Biochemist: The target is the bacterial putative 1,2-phenylacetyl-CoA epoxidase, subunit D.

Target sequence: MNQKHDESDQDPAASSKLTREDMLDVLRNVIDPDLQMNIVDLGLVYEVEHLDDGRVAVKMTLTTPHCPYGPALIAEVKAMLMMVRGVAGVQVDLVWDPPWGTDRLTEEGRLALGLDI

Starting minibinder: SPWTKRNPSPEDRARIREFDRRLAELSNELLEIKRAGGDPAALRAVKAKLRALFAGMGIEEFGSERDFDRWFDRLFAKMVAAR

Predicted starting complex, target first:
């Protein structure tokens, strides 16, 4: 322990946290209405973290700042993550930096939209 | 819209916080309804509350009440289907 000097001793809450992949799997249920594809494969989810207090923090964007569906997407993200055992609440921040572009699509997203990989 | 601004005003931030607070309450109600077996009367009540929240915040992304109802029903169906 001393040689590492990594004082990040895990508390019991860390052993009960969802993984990033667990949370992304839940968010694949949320479909962007403009492109009809899940928000994860569109690359709209910039950050997702299960915090020590049990809340899940999400930073995400929209395909355009003019998209009218922001509040509805926020509602879907909150509802889907709130159902997961161990989630005490959900915080969703819409962010605009970095701006979204098609370079953020996953390979799966590019295939589904018919874009060159 | 306050949600799409890069630099929201303090008033915009207050509206977003109130929306988030009310939305969290309604999400908990939905979760309780799901766990209790999806009582249709309870669902209708929460749907009406959520519709009023969106309307009261000036959120006009649904073209009609029917479009809102379809969106809500799809959301709840996803909640029921998910683990």
């Amino acid at each position: 322990m001393n040689q590492k000097h990594d004082e990040s001793d895990q508390d019991p809450a860390a052993s009960s946290k969802l993984t990033r992949e667990d949370m992304l799997d839940v968010l694949r249920n949320v479909i962007d209405p403009d492109l009809q594809m899940n928000i994860v494969d569109l690359g709209l989810v910039y950050e997702v973290e299960h915090l020590d207090d049990g809340r899940v923090a999400v930073k995400m964007t929209l395909t355009t700042p003019h998209c009218p569906y922001g509040p509805a997407l926020i509602a879907e993200v909150k509802a889907m993550l709130m159902m997961v055992r161990g989630v005490a609440g959900v915080q969703v921040d819409l962010v605009w930096d970095p701006p979204w572009g098609t370079d953020r699509l996953t390979e799966e997203g590019r295939l589904a939209l018919g874009l060159d990989i | 819209s306050p949600w799409t601004k890069r630099n929201p005003s303090p008033e915009d931030r207050a509206r977003i916080r109130e929306f988030d607070r009310r939305l969290a309450e309604l999400s908990n109600e939905l979760l309780e309804i799901k766990r209790a077996g999806g009582d249709p009367a309870a669902l209708r009540a929460v749907k009406a509350k959520l519709r009023a929240l969106f309307a009261g915040m000036g959120i006009e992304e649904f073209g009609s009440e029917r479009d809102f109802d379809r969106w809500f029903d799809r959301l709840f169906a996803k909640m029921v289907a998910a683990r």

Structural biologist: All structures and binding outcomes here are computed predictions, not measurements.

Biochemist: Is the binder edit p.Trp3Asn predicted to be favourable or unfavourable for binding?

Structural biologist: Strongly unfavourable. Trp3, in the binder's N-terminal loop, rests against target Pro71. With asparagine, the binder cannot be placed reliably, so its new contacts are unknown. A small polar amide is probably a poor substitute for an indole against a proline ring.

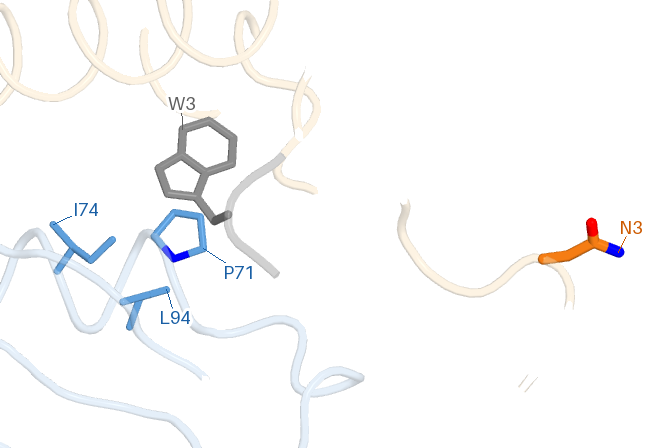
The p.Trp3Asn variant laid onto the earlier pose near target Pro71, Ile74 and Leu94, with the old side chain gray, the new one orange and target residues blue. These views use one predicted model apiece and draw its polar contacts as dashes; the description keeps to bonds found in a majority of the models.

Biochemist: Does p.Lys5Tyr leave the target bound more firmly than the incumbent, our best design so far?

Structural biologist: No, far less firmly, by prediction. Lys5, in the same loop, only grazes target Trp96, whereas tyrosine lies against it. However, binder Thr4 leaves target Pro65, and binder Glu61 loses its hydrogen bond to the backbone of target Ala72. Accommodating the ring may disturb the surrounding fit.

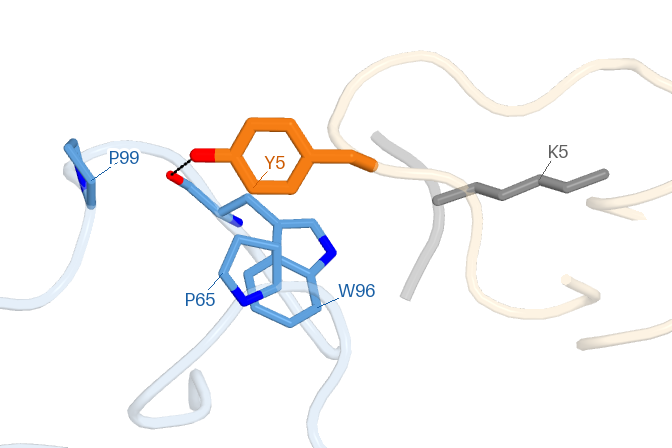
The p.Lys5Tyr edit beside target Pro65, Trp96 and Pro99.

Biochemist: What is the expected outcome of p.Phe19Val?

Structural biologist: Binding is likely impaired. Phe19, in the binder's first helix, reaches target Pro71, while valine makes no lasting contact, presumably being too short. Binder Met57 moves against Pro71, but binder Glu61 loses both its packing and its hydrogen bond with target Ala72.

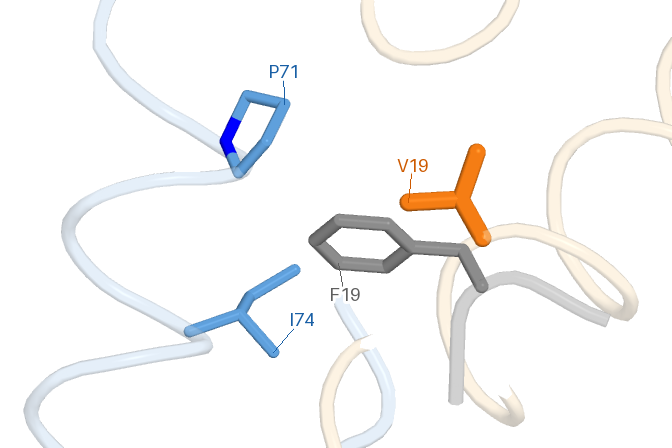
The p.Phe19Val edit near target Pro71 and Ile74.

Biochemist: Is p.Lys34Leu bad news for binding?

Structural biologist: No, it is predicted to be good news. Both side chains touch target Met83 from the first helix, and binder Leu31 now also meets target Met82. Leucine probably suits this methionine patch because it offers a nonpolar surface without lysine's charge. This variant becomes the incumbent.

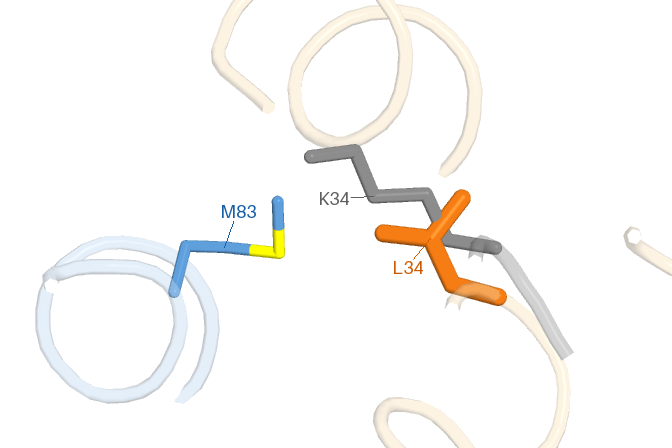
The p.Lys34Leu edit beside target Met83.

Biochemist: With Leu34 in place, is p.Lys5Tyr favourable or unfavourable?

Structural biologist: Strongly unfavourable in this prediction too. Lysine's glancing contact with target Trp96 again becomes real packing. Tyr5 also forms a backbone-to-backbone hydrogen bond with target Pro65, and binder Arg83 reaches target Met83. These gains don't explain the result, and they show that extra contacts need not make a better design.

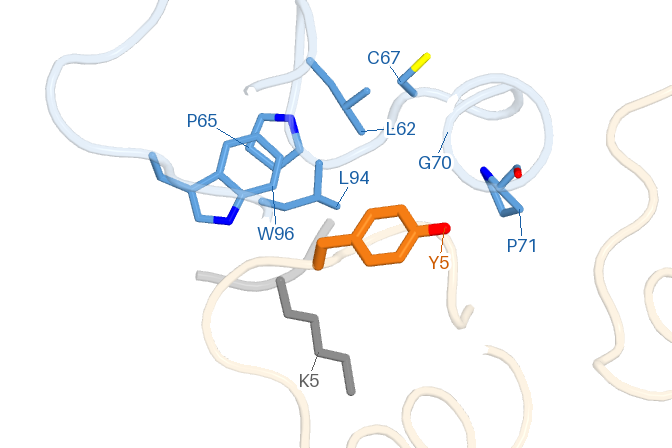
The p.Lys5Tyr edit among target residues including Pro65, Leu94 and Trp96.

Biochemist: Does p.Phe19Leu hold the target more firmly than the incumbent?

Structural biologist: No, the predicted hold is weaker. Leucine keeps phenylalanine's contact with target Pro71, but binder Trp3 comes away from target Leu94. Since valine also falls short, greasiness alone seems insufficient. The broad aromatic ring may fill this space better.

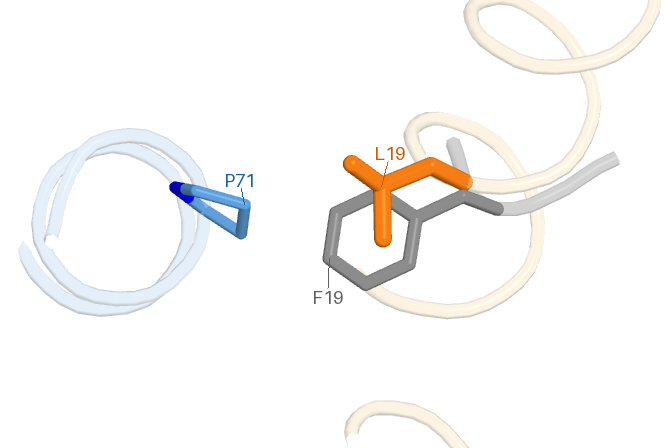
The p.Phe19Leu edit beside target Pro71.

Biochemist: What should we expect from p.Glu61Asp?

Structural biologist: Probably impaired binding. Glu61, on the binder's second helix, lies against target Pro68, Tyr69 and Ala72 and hydrogen-bonds to the Ala72 backbone. Aspartate sustains none of this. It has the same charge but is one methylene shorter, which points to reach as the problem.

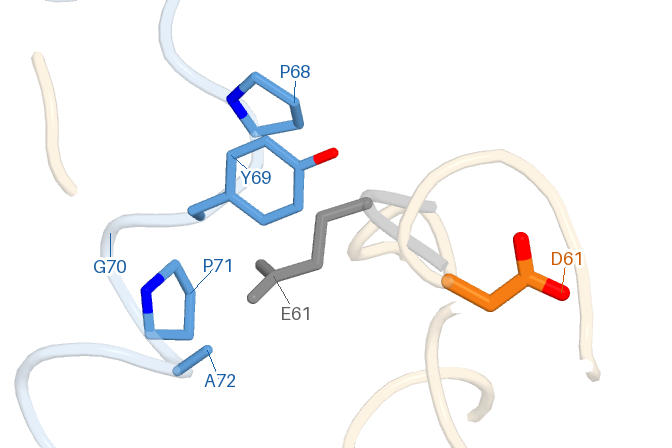
The p.Glu61Asp edit beside the target stretch from Pro68 to Ala72.

Biochemist: Is p.Asp20Gly bad news?

Structural biologist: Yes, very bad news for predicted binding. Asp20, in the first helix, only brushes target Lys78, yet the glycine variant has no trustworthy placement on the target. So faint a contact hardly explains that. Glycine may destabilise the helix, and it also removes a negative charge near the lysine.

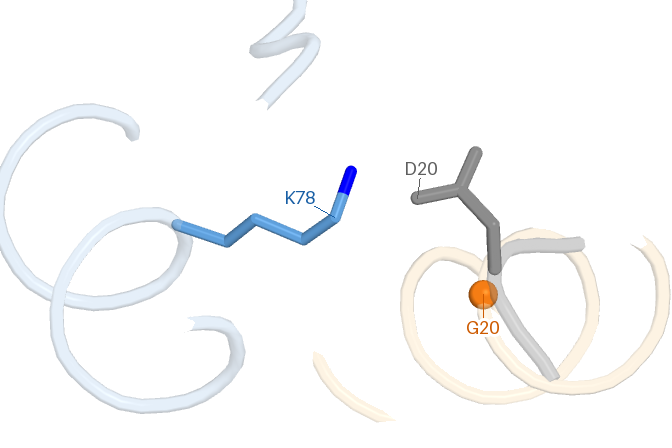
The p.Asp20Gly variant laid onto the earlier pose near target Lys78.

Biochemist: Does p.Arg6Tyr come out favourable or unfavourable?

Structural biologist: Its predicted effect is strongly unfavourable. Arg6, in the N-terminal loop, leans on target Trp96 and hydrogen-bonds to its backbone. Tyrosine keeps the packing and adds target Pro65, while binder Arg83 gains target Met83. The hydrogen bond disappears, but that alone may not account for so large a drop. The rigid ring could sit awkwardly in this loop.

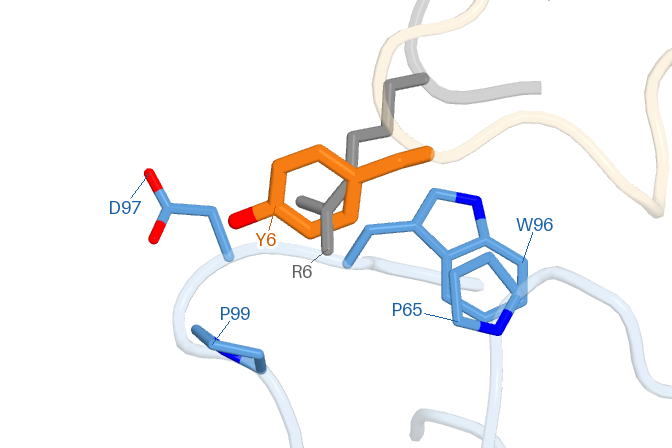
The p.Arg6Tyr edit near target Pro65, Trp96 and Asp97.

Biochemist: Is the target bound more firmly with p.Lys78Gln?

Structural biologist: No, much less firmly, as modelled. The binder's own Lys78, in its third helix, hydrogen-bonds to the backbone of target Asn29, touches target Met80 and forms a salt bridge with target Glu76. Glutamine preserves the first two but cannot form the salt bridge. The likely trouble is losing that pairing with nothing in exchange.

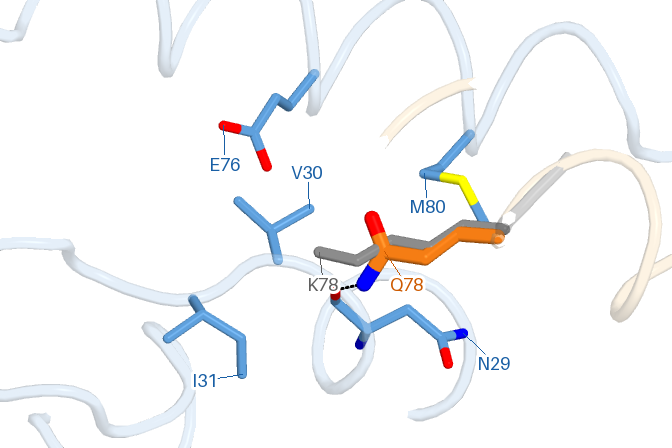
The p.Lys78Gln edit near target Asn29, Glu76 and Met80.

Biochemist: What is the expected outcome of p.Leu23Ala relative to the incumbent?

Structural biologist: Binding is likely much impaired. From the first helix, Leu23 nestles against target Ile74, Ala75 and Lys78, and alanine keeps hold of none. Binder Leu31 also loses target Met82, and binder Phe54 loses target Pro71. Trimming the leucine probably leaves a hollow that loosens the neighbouring packing.

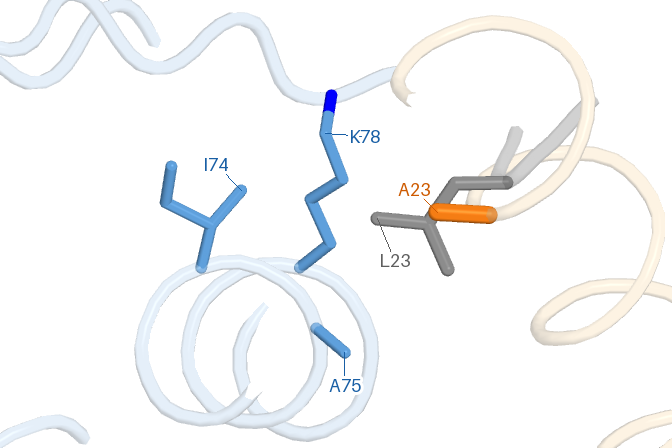
The p.Leu23Ala edit facing target Ile74, Ala75 and Lys78.

Biochemist: Is p.Gly58Leu bad news for the binder?

Structural biologist: No, the prediction is good news. Gly58, in the second helix, has no stable contact, whereas leucine covers target Pro71 and Ala72, and the binder shifts on the target. Binder Ser1 gains Pro71, and binder Trp3 trades target Leu94 for Ile74 and Ala75. Binder Thr4 and Phe19 leave target Pro65 and Pro71, respectively. Leucine plausibly fills an empty nonpolar spot and steadies its helix. This is the new incumbent, carrying Leu34 and Leu58.

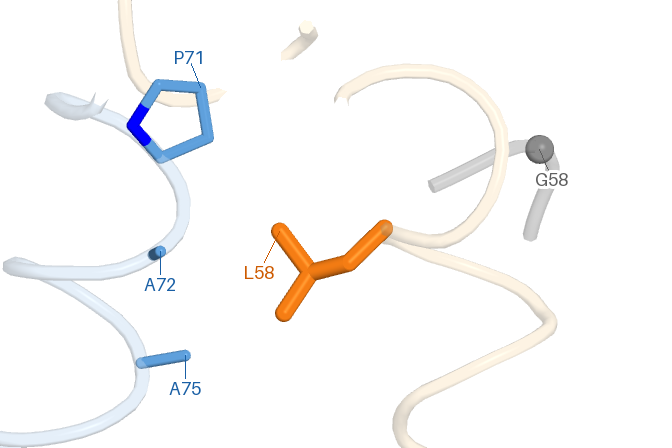
The p.Gly58Leu edit near target Pro71, Ala72 and Ala75, with the old binder laid onto the new pose.

Biochemist: Is p.Lys78Tyr favourable or unfavourable?

Structural biologist: Neither; it looks neutral in the prediction, so lysine stays. Tyrosine gives up the salt bridge to target Glu76, but both hydrogen-bonds to and packs against target Asn29 while keeping Met80. Binder Leu75 also reaches that methionine. The salt bridge thus seems replaceable, with the ring perhaps supplying compensation that glutamine cannot.

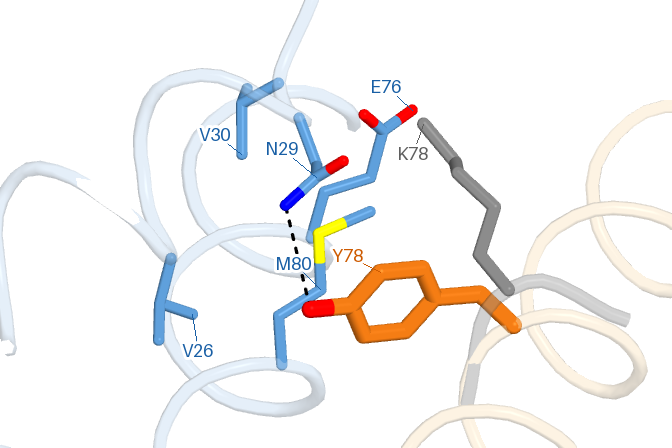
The p.Lys78Tyr edit near target Asn29, Glu76 and Met80.

Biochemist: Does p.Leu23Pro give a firmer hold than the incumbent?

Structural biologist: No, a far weaker one is predicted. In the shifted pose, Leu23 touches target Lys78 and Met82, and proline retains only Met82. Binder Ser1 loses target Pro71, while binder Trp3 and Phe54 both lose target Ala75. Like alanine, proline lacks leucine's reach, and it probably distorts the helix as well.

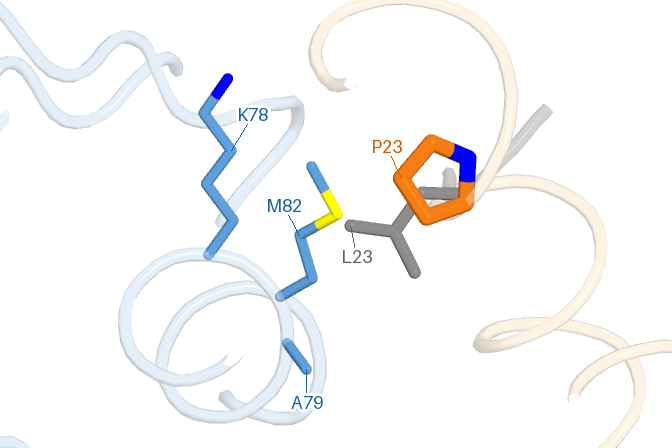
The p.Leu23Pro edit near target Lys78, Ala79 and Met82.

Biochemist: What do you expect of p.Arg6Val?

Structural biologist: Binding is likely comparable, and the incumbent stands. Arg6 now simply rests on target Trp96, and valine lets that contact go. It seems dispensable in this pose. Tyrosine's penalty may therefore reflect its own bulk more than the loss of arginine, though it arises in a different pose.

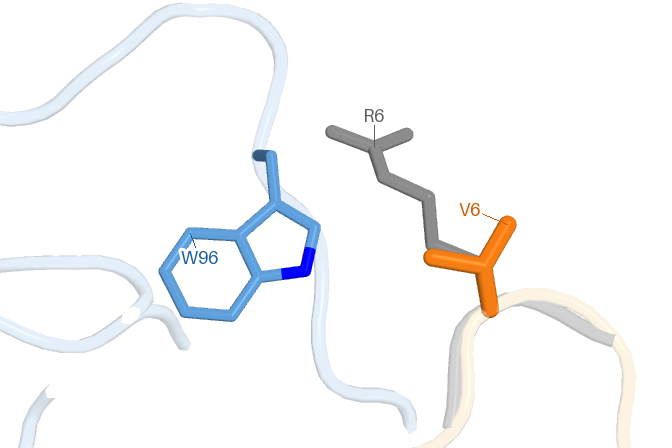
The p.Arg6Val edit near target Trp96.

Biochemist: Is p.Leu58Ile bad news?

Structural biologist: No, it is predicted to be neither good nor bad, so leucine remains. Leucine sits snugly on target Pro71 and Ala72, while isoleucine only skims those and Ala75. The looser contact has no evident cost, suggesting that nonpolar bulk matters more here than exact branching.

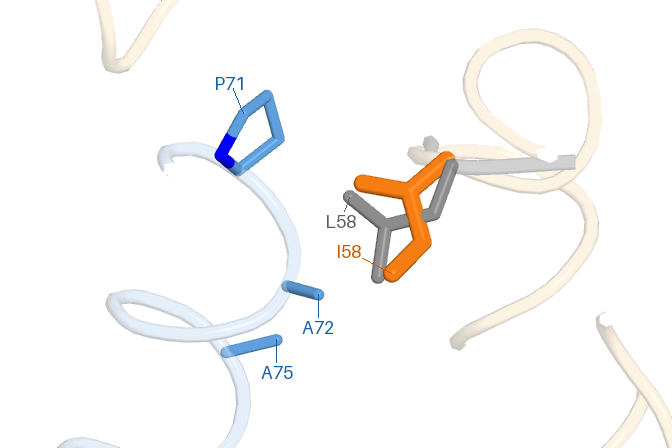
The p.Leu58Ile edit beside target Pro71, Ala72 and Ala75.

Biochemist: Is p.Ala42Asp favourable or unfavourable for binding?

Structural biologist: Neither; the computed effect looks neutral, and the edit is not kept. At this position in the second helix, neither alanine nor aspartate engages the target, so the new charge probably faces solvent. Binder Phe19 slips off target Lys78 without apparent penalty.

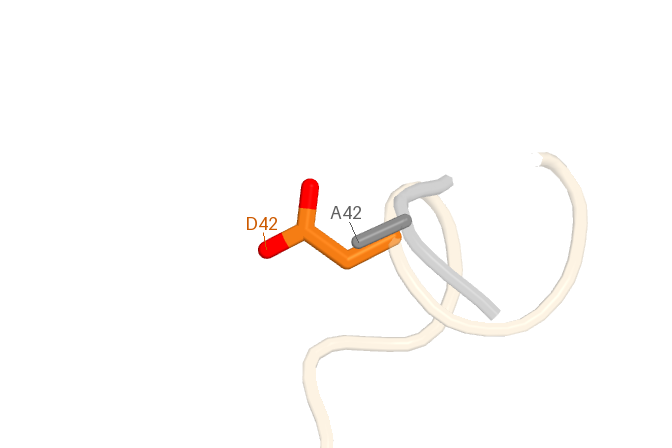
The p.Ala42Asp edit, with no target residue close enough to be drawn.

Biochemist: Which design is best overall?

Structural biologist: The one carrying p.Lys34Leu and p.Gly58Leu. Its predicted binding is far better than the starting design's, and its interface is modelled with confidence.

Final sequence: SPWTKRNPSPEDRARIREFDRRLAELSNELLEILRAGGDPAALRAVKAKLRALFAGMLIEEFGSERDFDRWFDRLFAKMVAAR

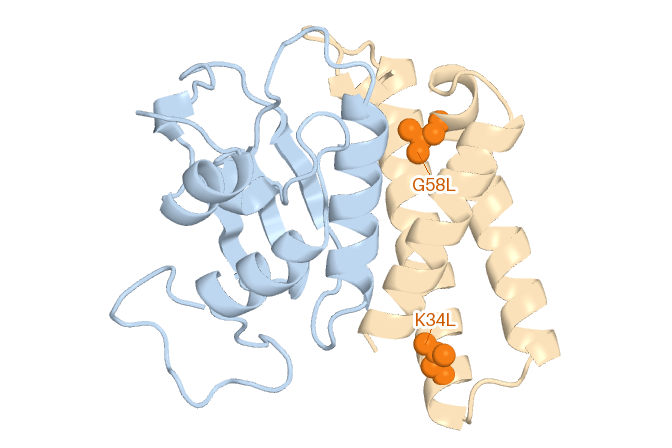
The whole final complex, with the target pale blue, the binder pale orange and the side chains that differ from the start as orange spheres.

Biochemist: What does this target want from a binder?

Structural biologist: The predictions favour nonpolar cover along the target helix from Pro71 to Met83. Around Pro71, that means binder Trp3 and a leucine or isoleucine at binder position 58. Further along, binder Leu23 meets target Lys78 and Met82. Near the methionines, leucine is preferred to lysine at binder position 34, although binder Leu30 and Leu31 are the leucines touching target Met83 in the final pose. Binder Phe54, Trp71, Leu75 and Met79 complete the cover, but no variant tests them.

The predictions also favour an aromatic ring at binder position 19, glutamate's length at 61, and Asp20, which ends up in a salt bridge with target Lys78. Binder position 78 does best with lysine pairing with target Glu76, or tyrosine lying against target Asn29.

They argue against shrinking Trp3, Phe19, Leu23 or Glu61, against glycine at 20 or proline at 23 in the first helix, against glutamine at 78, and against tyrosine at loop positions 5 and 6, even though it adds contacts there.